# Designing a minibinder for a glutaredoxin domain-containing protein

The target is a glutaredoxin domain-containing protein from Chloroflexota.

Target sequence: MPNTEQPPADGVAIVYTHPTCGYCVLLKEDLSKDQIEYREIDVSKEPEKWSEVERLSGGDKITPVMVTATGEVEIGYKGIGCNYG

Starting minibinder: GSSSSSERKILRIQVRAARFLVKLKERMDENPDDEEAFEKVKEERDEIKEFLRRQAEENKDDPEIRKMVEEKLNQVDMMMEIKFKKRKGG

Modelled complex:
Amino acid sequence: MPNTEQPPADGVAIVYTHPTCGYCVLLKEDLSKDQIEYREIDVSKEPEKWSEVERLSGGDKITPVMVTATGEVEIGYKGIGCNYG
Amino acid sequence: GSSSSSERKILRIQVRAARFLVKLKERMDENPDDEEAFEKVKEERDEIKEFLRRQAEENKDDPEIRKMVEEKLNQVDMMMEIKFKKRKGG
């Protein structure tokens, strides 16, 4: 099975971000341009959420990580992200 | 300058470097075996390195910018090394 997850309960994509990561800015720009609704979780403000990022990414403290409205897990922005750990 | 001004400048440089690195990766993925594409990838690598070095020079009094530039230069080199080790075979 490719990287999939149970879809978010409200059908809104979830994006895990860090304020020092340029790829997070680029991802959010693309989502806004495409008018895709998402909920942002800033892991610098909610450090306990790193455990969820690690679970989704297969063990890496990496941002961005997105769970799409349909449950697809996307690690990084076009395959590139910032590693914190 | 204020620390808030320096933080905004650092993020702006990081975003621009991220755009260059994404473009570089897309070029590498599109044409993995083409010699002409390989030369274009090297040109794009040189462009981002020049941009990064210019940022360090223009901001030589800011040790956080100099450190971030060095980290990004290493990231560029690592990306090139990983991708083109397979192509060169040695």
């Amino acid at each position: 099975m490719p990287n999939t997850e149970q879809p978010p309960a409200d059908g809104v994509a979830i994006v895990y971000t860090h304020p020092t990561c340029g790829y997070c800015v680029l991802l959010k720009e693309d989502l806004s341009k495409d008018q895709i609704e998402y909920r942002e979780i800033d892991v610098s403000k909610e450090p306990e959420k790193w455990s969820e990022v690690e679970r989704l990414s297969g063990g890496d403290k990496i941002t961005p990580v997105m769970v799409t409205a349909t449950g697809e897990v996307e690690i990084g922005y076009k395959g590139i992200g910032c590693n914190y750990g | 300058g204020s620390s808030s001004s320096s933080e905004r400048k650092i993020l702006r440089i990081q975003v621009r470097a991220a755009r260059f690195l994404v473009k570089l990766k897309e070029r590498m993925d599109e044409n993995p075996d083409d010699e002409e594409a390989f030369e274009k990838v090297k040109e794009e690598r040189d462009e981002i390195k020049e941009f990064l070095r210019r940022q360090a020079e223009e901001n030589k009094d800011d040790p956080e910018i100099r450190k971030m530039v060095e980290e990004k230069l290493n990231q560029v080199d690592m990306m090139m090394e990983i991708k083109f080790k397979k192509r060169k075979g040695g």

All structures and changes in binding described here are computed predictions, not laboratory measurements.

1. What happens when the binder's first helix receives the substitution A18Y? The modelled interaction gets much weaker. The binder's Ala18 lies against the target's Gly22 and Tyr23, whereas the mutant cannot be placed on the target with confidence. Glycine has no side chain and lets a helix come very close, so a tyrosine ring probably has too little room here. The starting design remains the template, the best design so far and the basis for the next mutant.

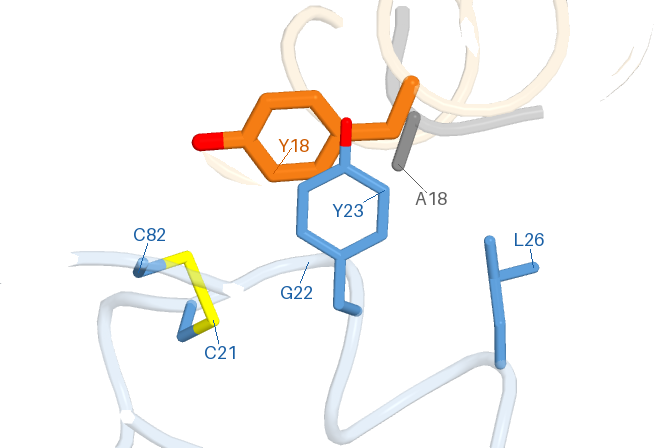
A18Y beside the target's Cys21, Gly22, Tyr23, Leu26 and Cys82, with the old side chain gray, the new one orange and target residues blue. Only one of the repeated predictions is pictured each time, with dashes for its possible hydrogen bonds; the text counts only contacts that most of the models share.

2. How does Q75L, in the binder's third helix, fare? Predicted binding hardly changes, and the template stays. Gln75 only grazes the target's Tyr23, Ile80 and Gly81, and leucine finds no lasting partner. In this template the glutamine seems to have little to lose.

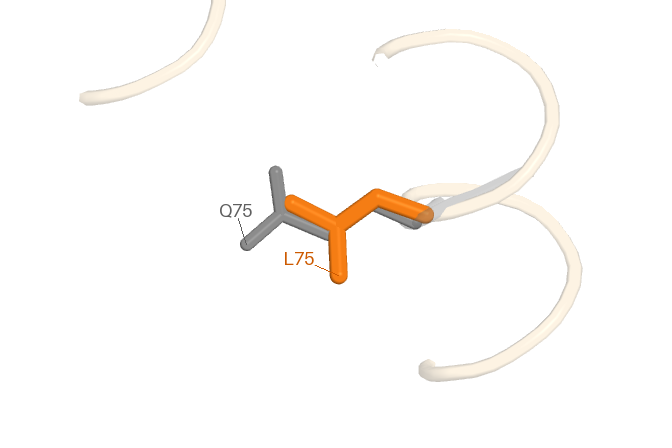
Q75L, with the old binder laid onto the new pose and no target residue near enough to draw.

3. What does R19P do in the first helix? The mutant is a far poorer predicted binder and is set aside. The binder's Arg19 rests against the target's Leu26 and forms a salt bridge with its Glu29; with proline, no reliable binding arrangement emerges. Proline removes the positive charge and also tends to distort helices, so either effect could be responsible.

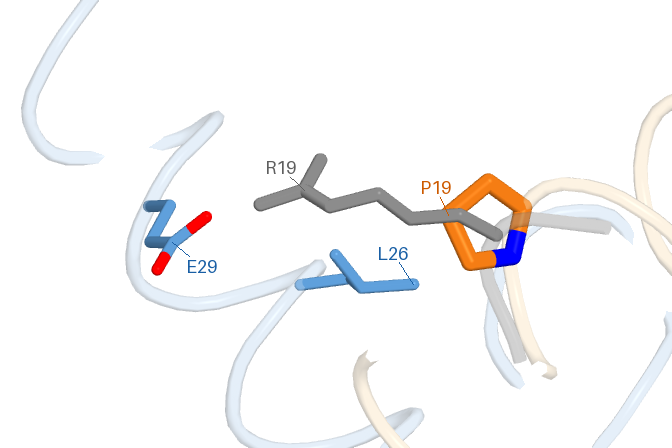
R19P with the target's Leu26 and Glu29.

4. Does L21I, an exchange of isomers in the first helix, make a difference? The modelled interface improves greatly, and this mutant becomes the template. Both side chains merely brush the target's Tyr23 and Ile80, so their own contacts do not explain the gain. Nearby, the binder's Ala18 now reaches the target's Leu26, which suggests that isoleucine subtly changes how the helix sits.

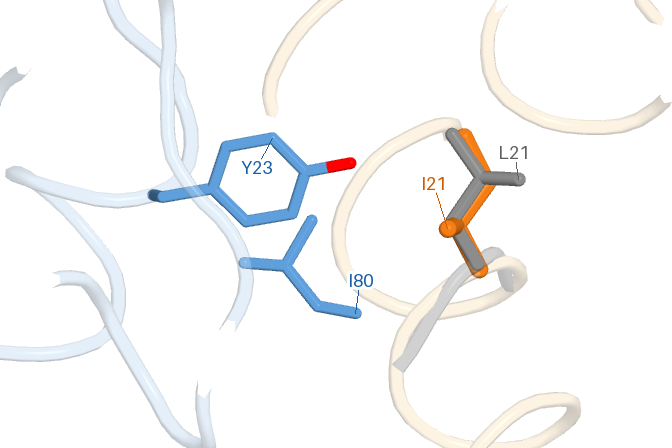
L21I with the target's Tyr23 and Ile80.

5. And if the same position takes an aromatic ring, with I21Y? The modelled interaction gets weaker, so Ile21 stays. Tyrosine is no more engaged with the target's Tyr23 and Ile80 than isoleucine is. Elsewhere, the binder's Ala18 loses the target's Leu26, and its Gln75 loses the hydrogen bond and packing that it makes with the target's Tyr23 in the current template. The larger ring may be nudging its neighbors out of place.

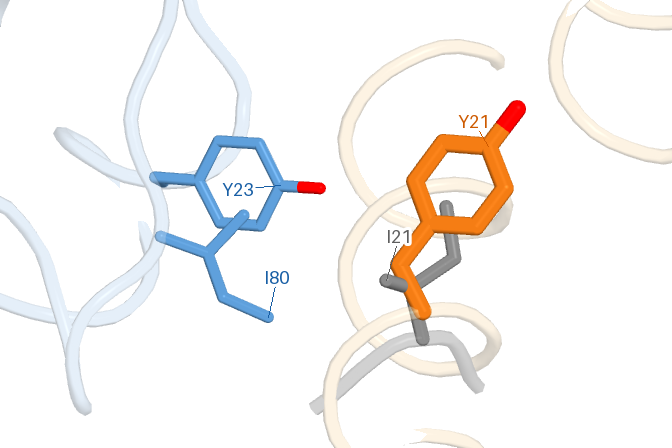
I21Y with the target's Tyr23 and Ile80.

6. What comes of L11I, earlier in the first helix? The mutant is about level with the template by the score and is not kept. Leucine and isoleucine both make only glancing contact with the target's Pro19 and Val25, and this edge of the site appears indifferent to their branching.

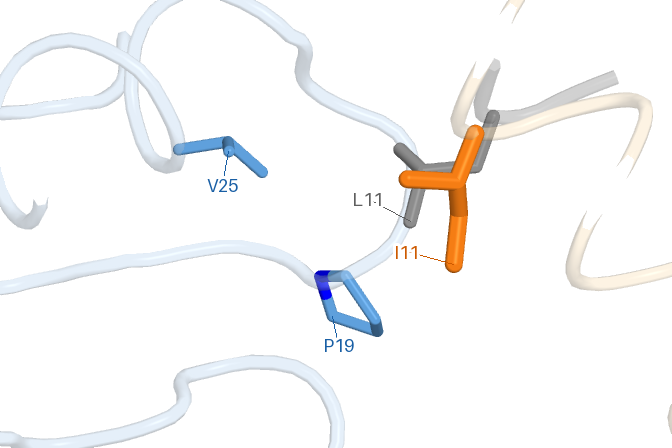
L11I with the target's Pro19 and Val25.

7. How does the binder respond to R19F? This substitution is expected to reduce affinity sharply, and Arg19 is retained. The model no longer settles on a position for the binder. Phenylalanine is compatible with a helix and could in principle cover the target's Leu26, but it cannot pair with the target's Glu29. That points toward the lost salt bridge, although the ring's shape may also matter.

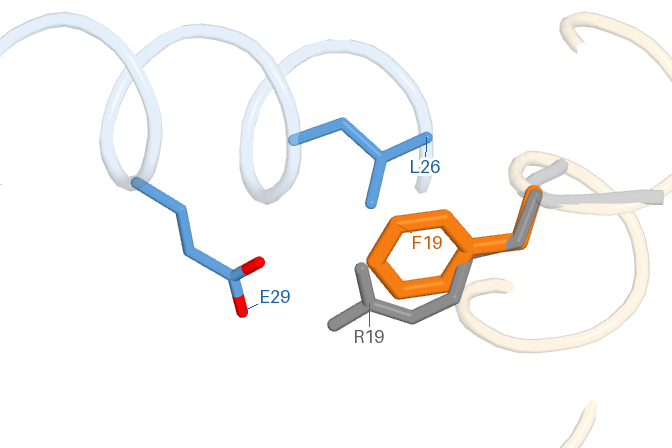
R19F laid onto the earlier design's pose, with the target's Leu26 and Glu29.

8. What is the effect of Q14E, which puts a negative charge on the first helix? The mutant is a better predicted binder and takes over as the template. Gln14 hydrogen-bonds to the backbone of the target's Thr20, while Glu14 bonds to the backbone of its Gly22 and lies against Cys21 and Gly22. A target helix begins here, and the free backbone NH groups at a helix start often welcome a carboxylate, which may explain the gain. The binder's Leu11 also picks up the target's Thr20 and its Gln75 the target's Ile80, though its Ala18 lets go of the target's Leu26.

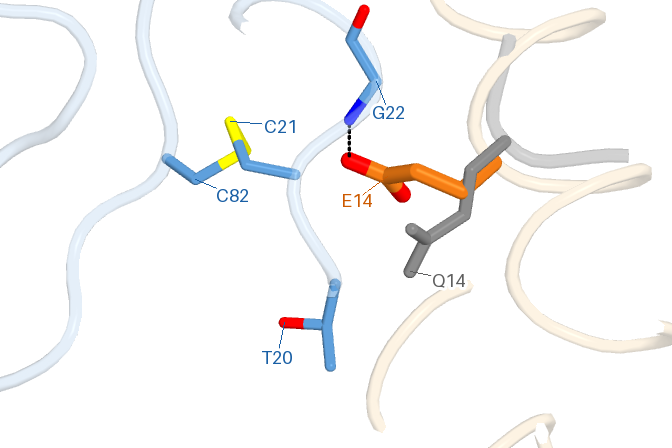
Q14E with the target's Thr20, Cys21, Gly22 and Cys82.

9. Where does V22Y, further along the first helix, lead? The modelled interface deteriorates, and the valine stays. The binder's Val22 nestles against the target's Tyr23 and Tyr77; tyrosine keeps Tyr77 but trades Tyr23 for Lys78. The salt bridge from the binder's Glu26 to the target's Lys78 disappears, as does the contact between the binder's Gln75 and the target's Ile80. A compact side chain seems to fit this spot with less disturbance.

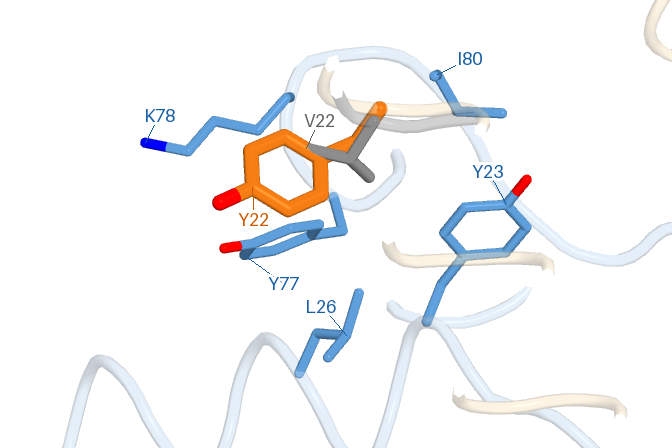
V22Y with the target's Tyr23, Leu26, Tyr77, Lys78 and Ile80.

10. What if V15L and A18L in the first helix are combined with Q75E in the third? The mutant is far inferior by the score, and none of these substitutions is kept. Leu15 adds the target's Leu26 to valine's contact with Val25, and Leu18 still meets the target's Gly22 and Tyr23. Glu75 keeps the hydrogen bond to the target's Tyr23 but gives up packing against Tyr23 and Ile80, along with the bond to the Gly81 backbone. The binder's Leu11 also loses the target's Thr20, and its Glu14 loses both the target's Cys21 and the bond to Gly22. Crowding at position 18 would agree with A18Y, but no single substitution can be blamed.

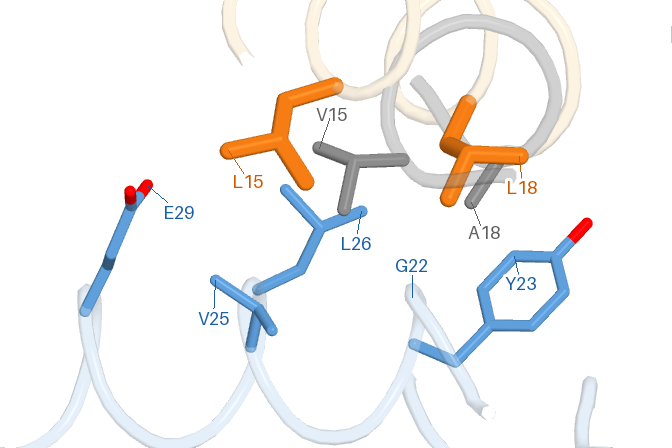
V15L and A18L with the target's Gly22, Tyr23, Val25, Leu26 and Glu29.

11. How does E26D in the first helix fare together with M68H and K72R in the third? The modelled interaction gets stronger, and all three enter the template. The shorter Asp26 preserves the salt bridge to the target's Lys78. His68 leans against the target's Thr20, where methionine has no stable contact, and Arg72, like lysine, only skims the target's Tyr23 and Cys82. The binder's Ile10, Leu11 and Ala18 gain the target's Thr20, Val25 and Leu26 respectively, while its Glu14 loses its hold on the target's Cys21 and Gly22. Broader packing may account for the gain, but the credit belongs to the set.

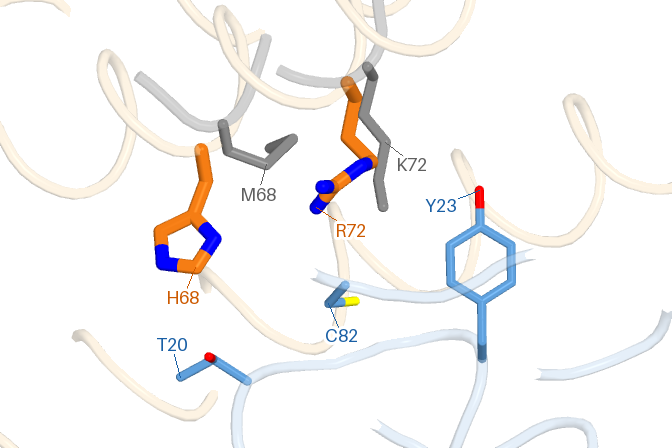
K72R and M68H with the target's Thr20, Tyr23 and Cys82.

12. Does M28I, late in the first helix, shift the result? The modelled interaction is essentially unchanged, and so the template stands. Neither side chain stays in touch with the target. The binder's Glu14 slips away from the target's Thr20, at no evident cost.

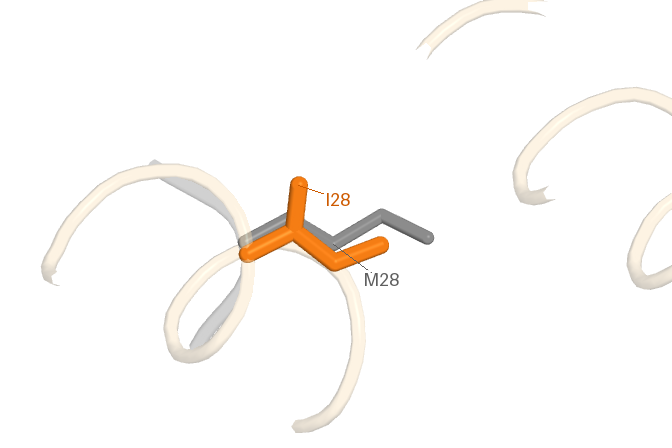
M28I, with no target residue near enough to draw.

13. What about a flexible side chain in the first helix, through L11M? The mutant is a comparable predicted binder and is not adopted. In this template the binder's Leu11 contacts the target's Thr20 and Val25, whereas methionine contacts Pro19. As with L11I, the position seems to accept hydrophobic side chains of similar size.

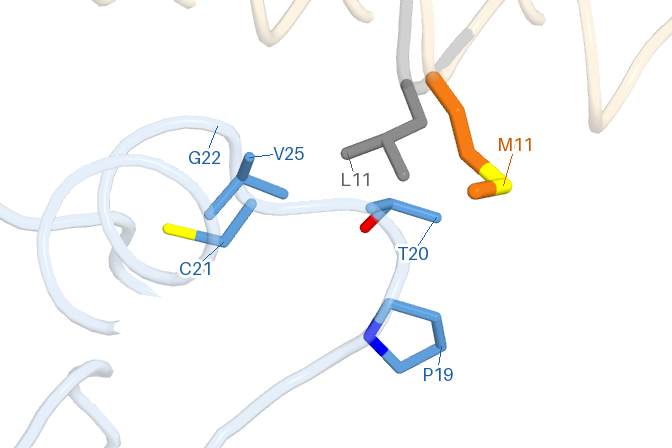
L11M with the target's Pro19, Thr20, Cys21, Gly22 and Val25.

14. How does R19M turn out? The modelled interface deteriorates severely, leaving the template as it is. Methionine is long, flexible and comfortable in a helix, yet the mutant has no dependable placement on the target. It can imitate the arginine stem that lies along the target's Leu26, but not the charged tip that meets Glu29. Proline, phenylalanine and methionine all lack that charge, making its loss the simplest shared explanation.

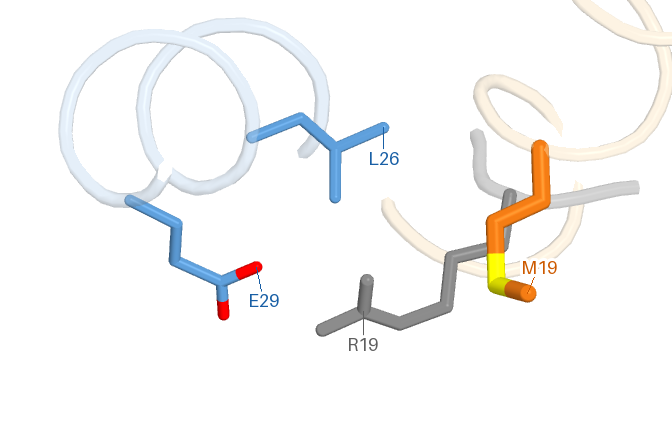
R19M laid onto the earlier design's pose, with the target's Leu26 and Glu29.

15. What follows from E7M, near the beginning of the first helix? No real change in affinity is expected, and Glu7 remains. The glutamate lies against the target's Thr20, which methionine only just reaches. Both this peripheral contact and the charge appear dispensable.

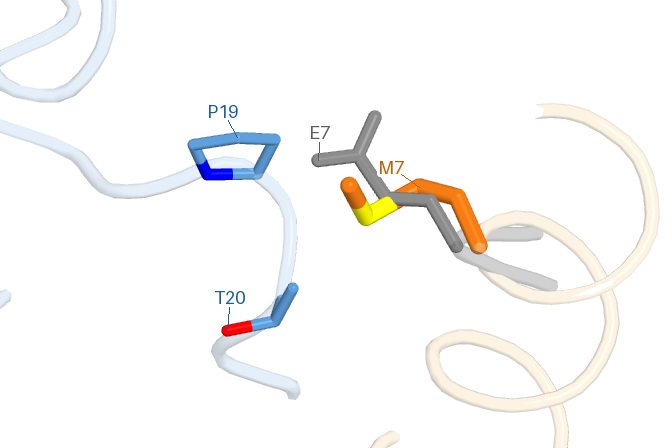
E7M with the target's Pro19 and Thr20.

16. What does Q75D bring to the third helix? The mutant is inferior by the score and is dropped. The binder's Gln75 now lies against the target's Tyr23 and hydrogen-bonds to it and to the Gly81 backbone. Aspartate, shorter and negatively charged, sustains none of this, and the binder's Ala18 also loses the target's Leu26. The contrast with the neutral Q75L may arise because the glutamine is scarcely engaged in the starting design.

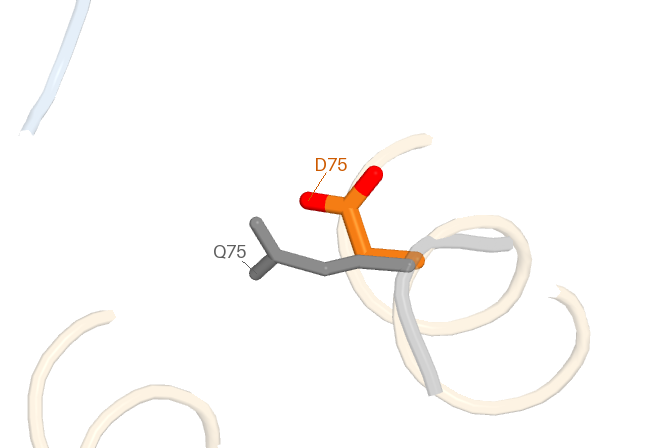
Q75D, with the old binder laid onto the new pose and no target residue near enough to draw.

17. What happens when A18S adds a hydroxyl group in the first helix? The substitution is expected to reduce affinity, so alanine stays. Serine touches the same target residues, Gly22, Tyr23 and Leu26, while the binder's Glu14 loses the target's Thr20. That loss also accompanies the neutral M28I, so the contacts explain little. Plausibly, a hydroxyl is costly to bury against this largely nonpolar patch, and serine also favors helices less than alanine does.

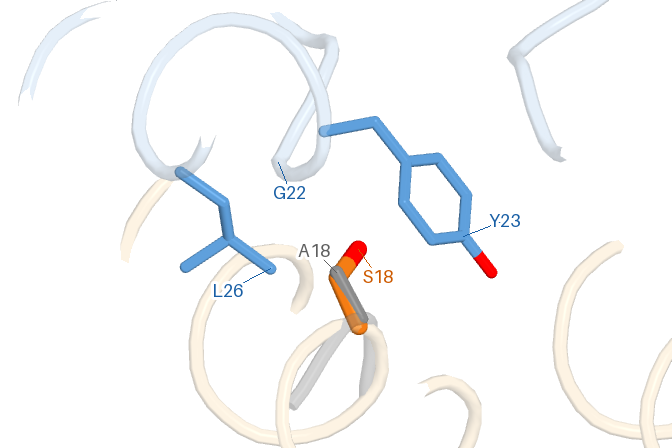
A18S with the target's Gly22, Tyr23 and Leu26.

The best design is the template from mutant 11, carrying Q14E, L21I, E26D, M68H and K72R. It is a far better predicted binder than the starting design, and its interface is modelled with confidence.

Final minibinder: GSSSSSERKILRIEVRAARFIVKLKDRMDENPDDEEAFEKVKEERDEIKEFLRRQAEENKDDPEIRKHVEERLNQVDMMMEIKFKKRKGG

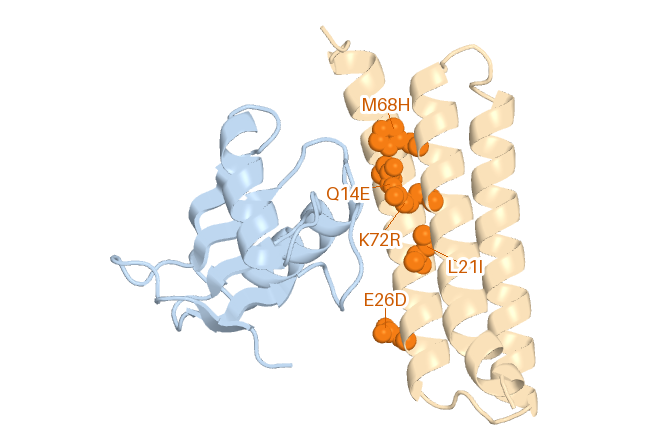
The whole final complex, with the target pale blue, the binder pale orange and side chains that differ from the start as orange spheres.

For this target, the predictions favor a binder helix lying closely along the target's Gly22, Tyr23, Val25 and Leu26, with compact nonpolar side chains at its center. The binder's Ala18 faces the target's Gly22, Tyr23 and Leu26, its Val15 meets Val25, and its Val22 fits against Tyr23, Tyr77 and Lys78. Isoleucine is preferred at binder position 21, apparently for an indirect effect on the fit.

Around that center, the predictions favor complementary polar groups. The binder's Arg19 pairs with the target's Glu29, and its Asp26 with the target's Lys78, while its Lys25 rests against the target's Ile80. From the third helix, Gln75 offers an amide with the reach to bond to the target's Tyr23 and Gly81 backbone. The target's Thr20 is surrounded by the binder's Glu7, Ile10, Leu11, Glu14 and His68. Glutamate is favored over glutamine at 14, whereas His68, Asp26 and Arg72 are supported only as a group.

Binder positions 7, 11 and 28 tolerate the substitutions tried. The changes to avoid, by these predictions, are above all an uncharged replacement for Arg19 or a bulky ring at 18, followed by serine at 18, tyrosine at 21 or 22, and aspartate at 75.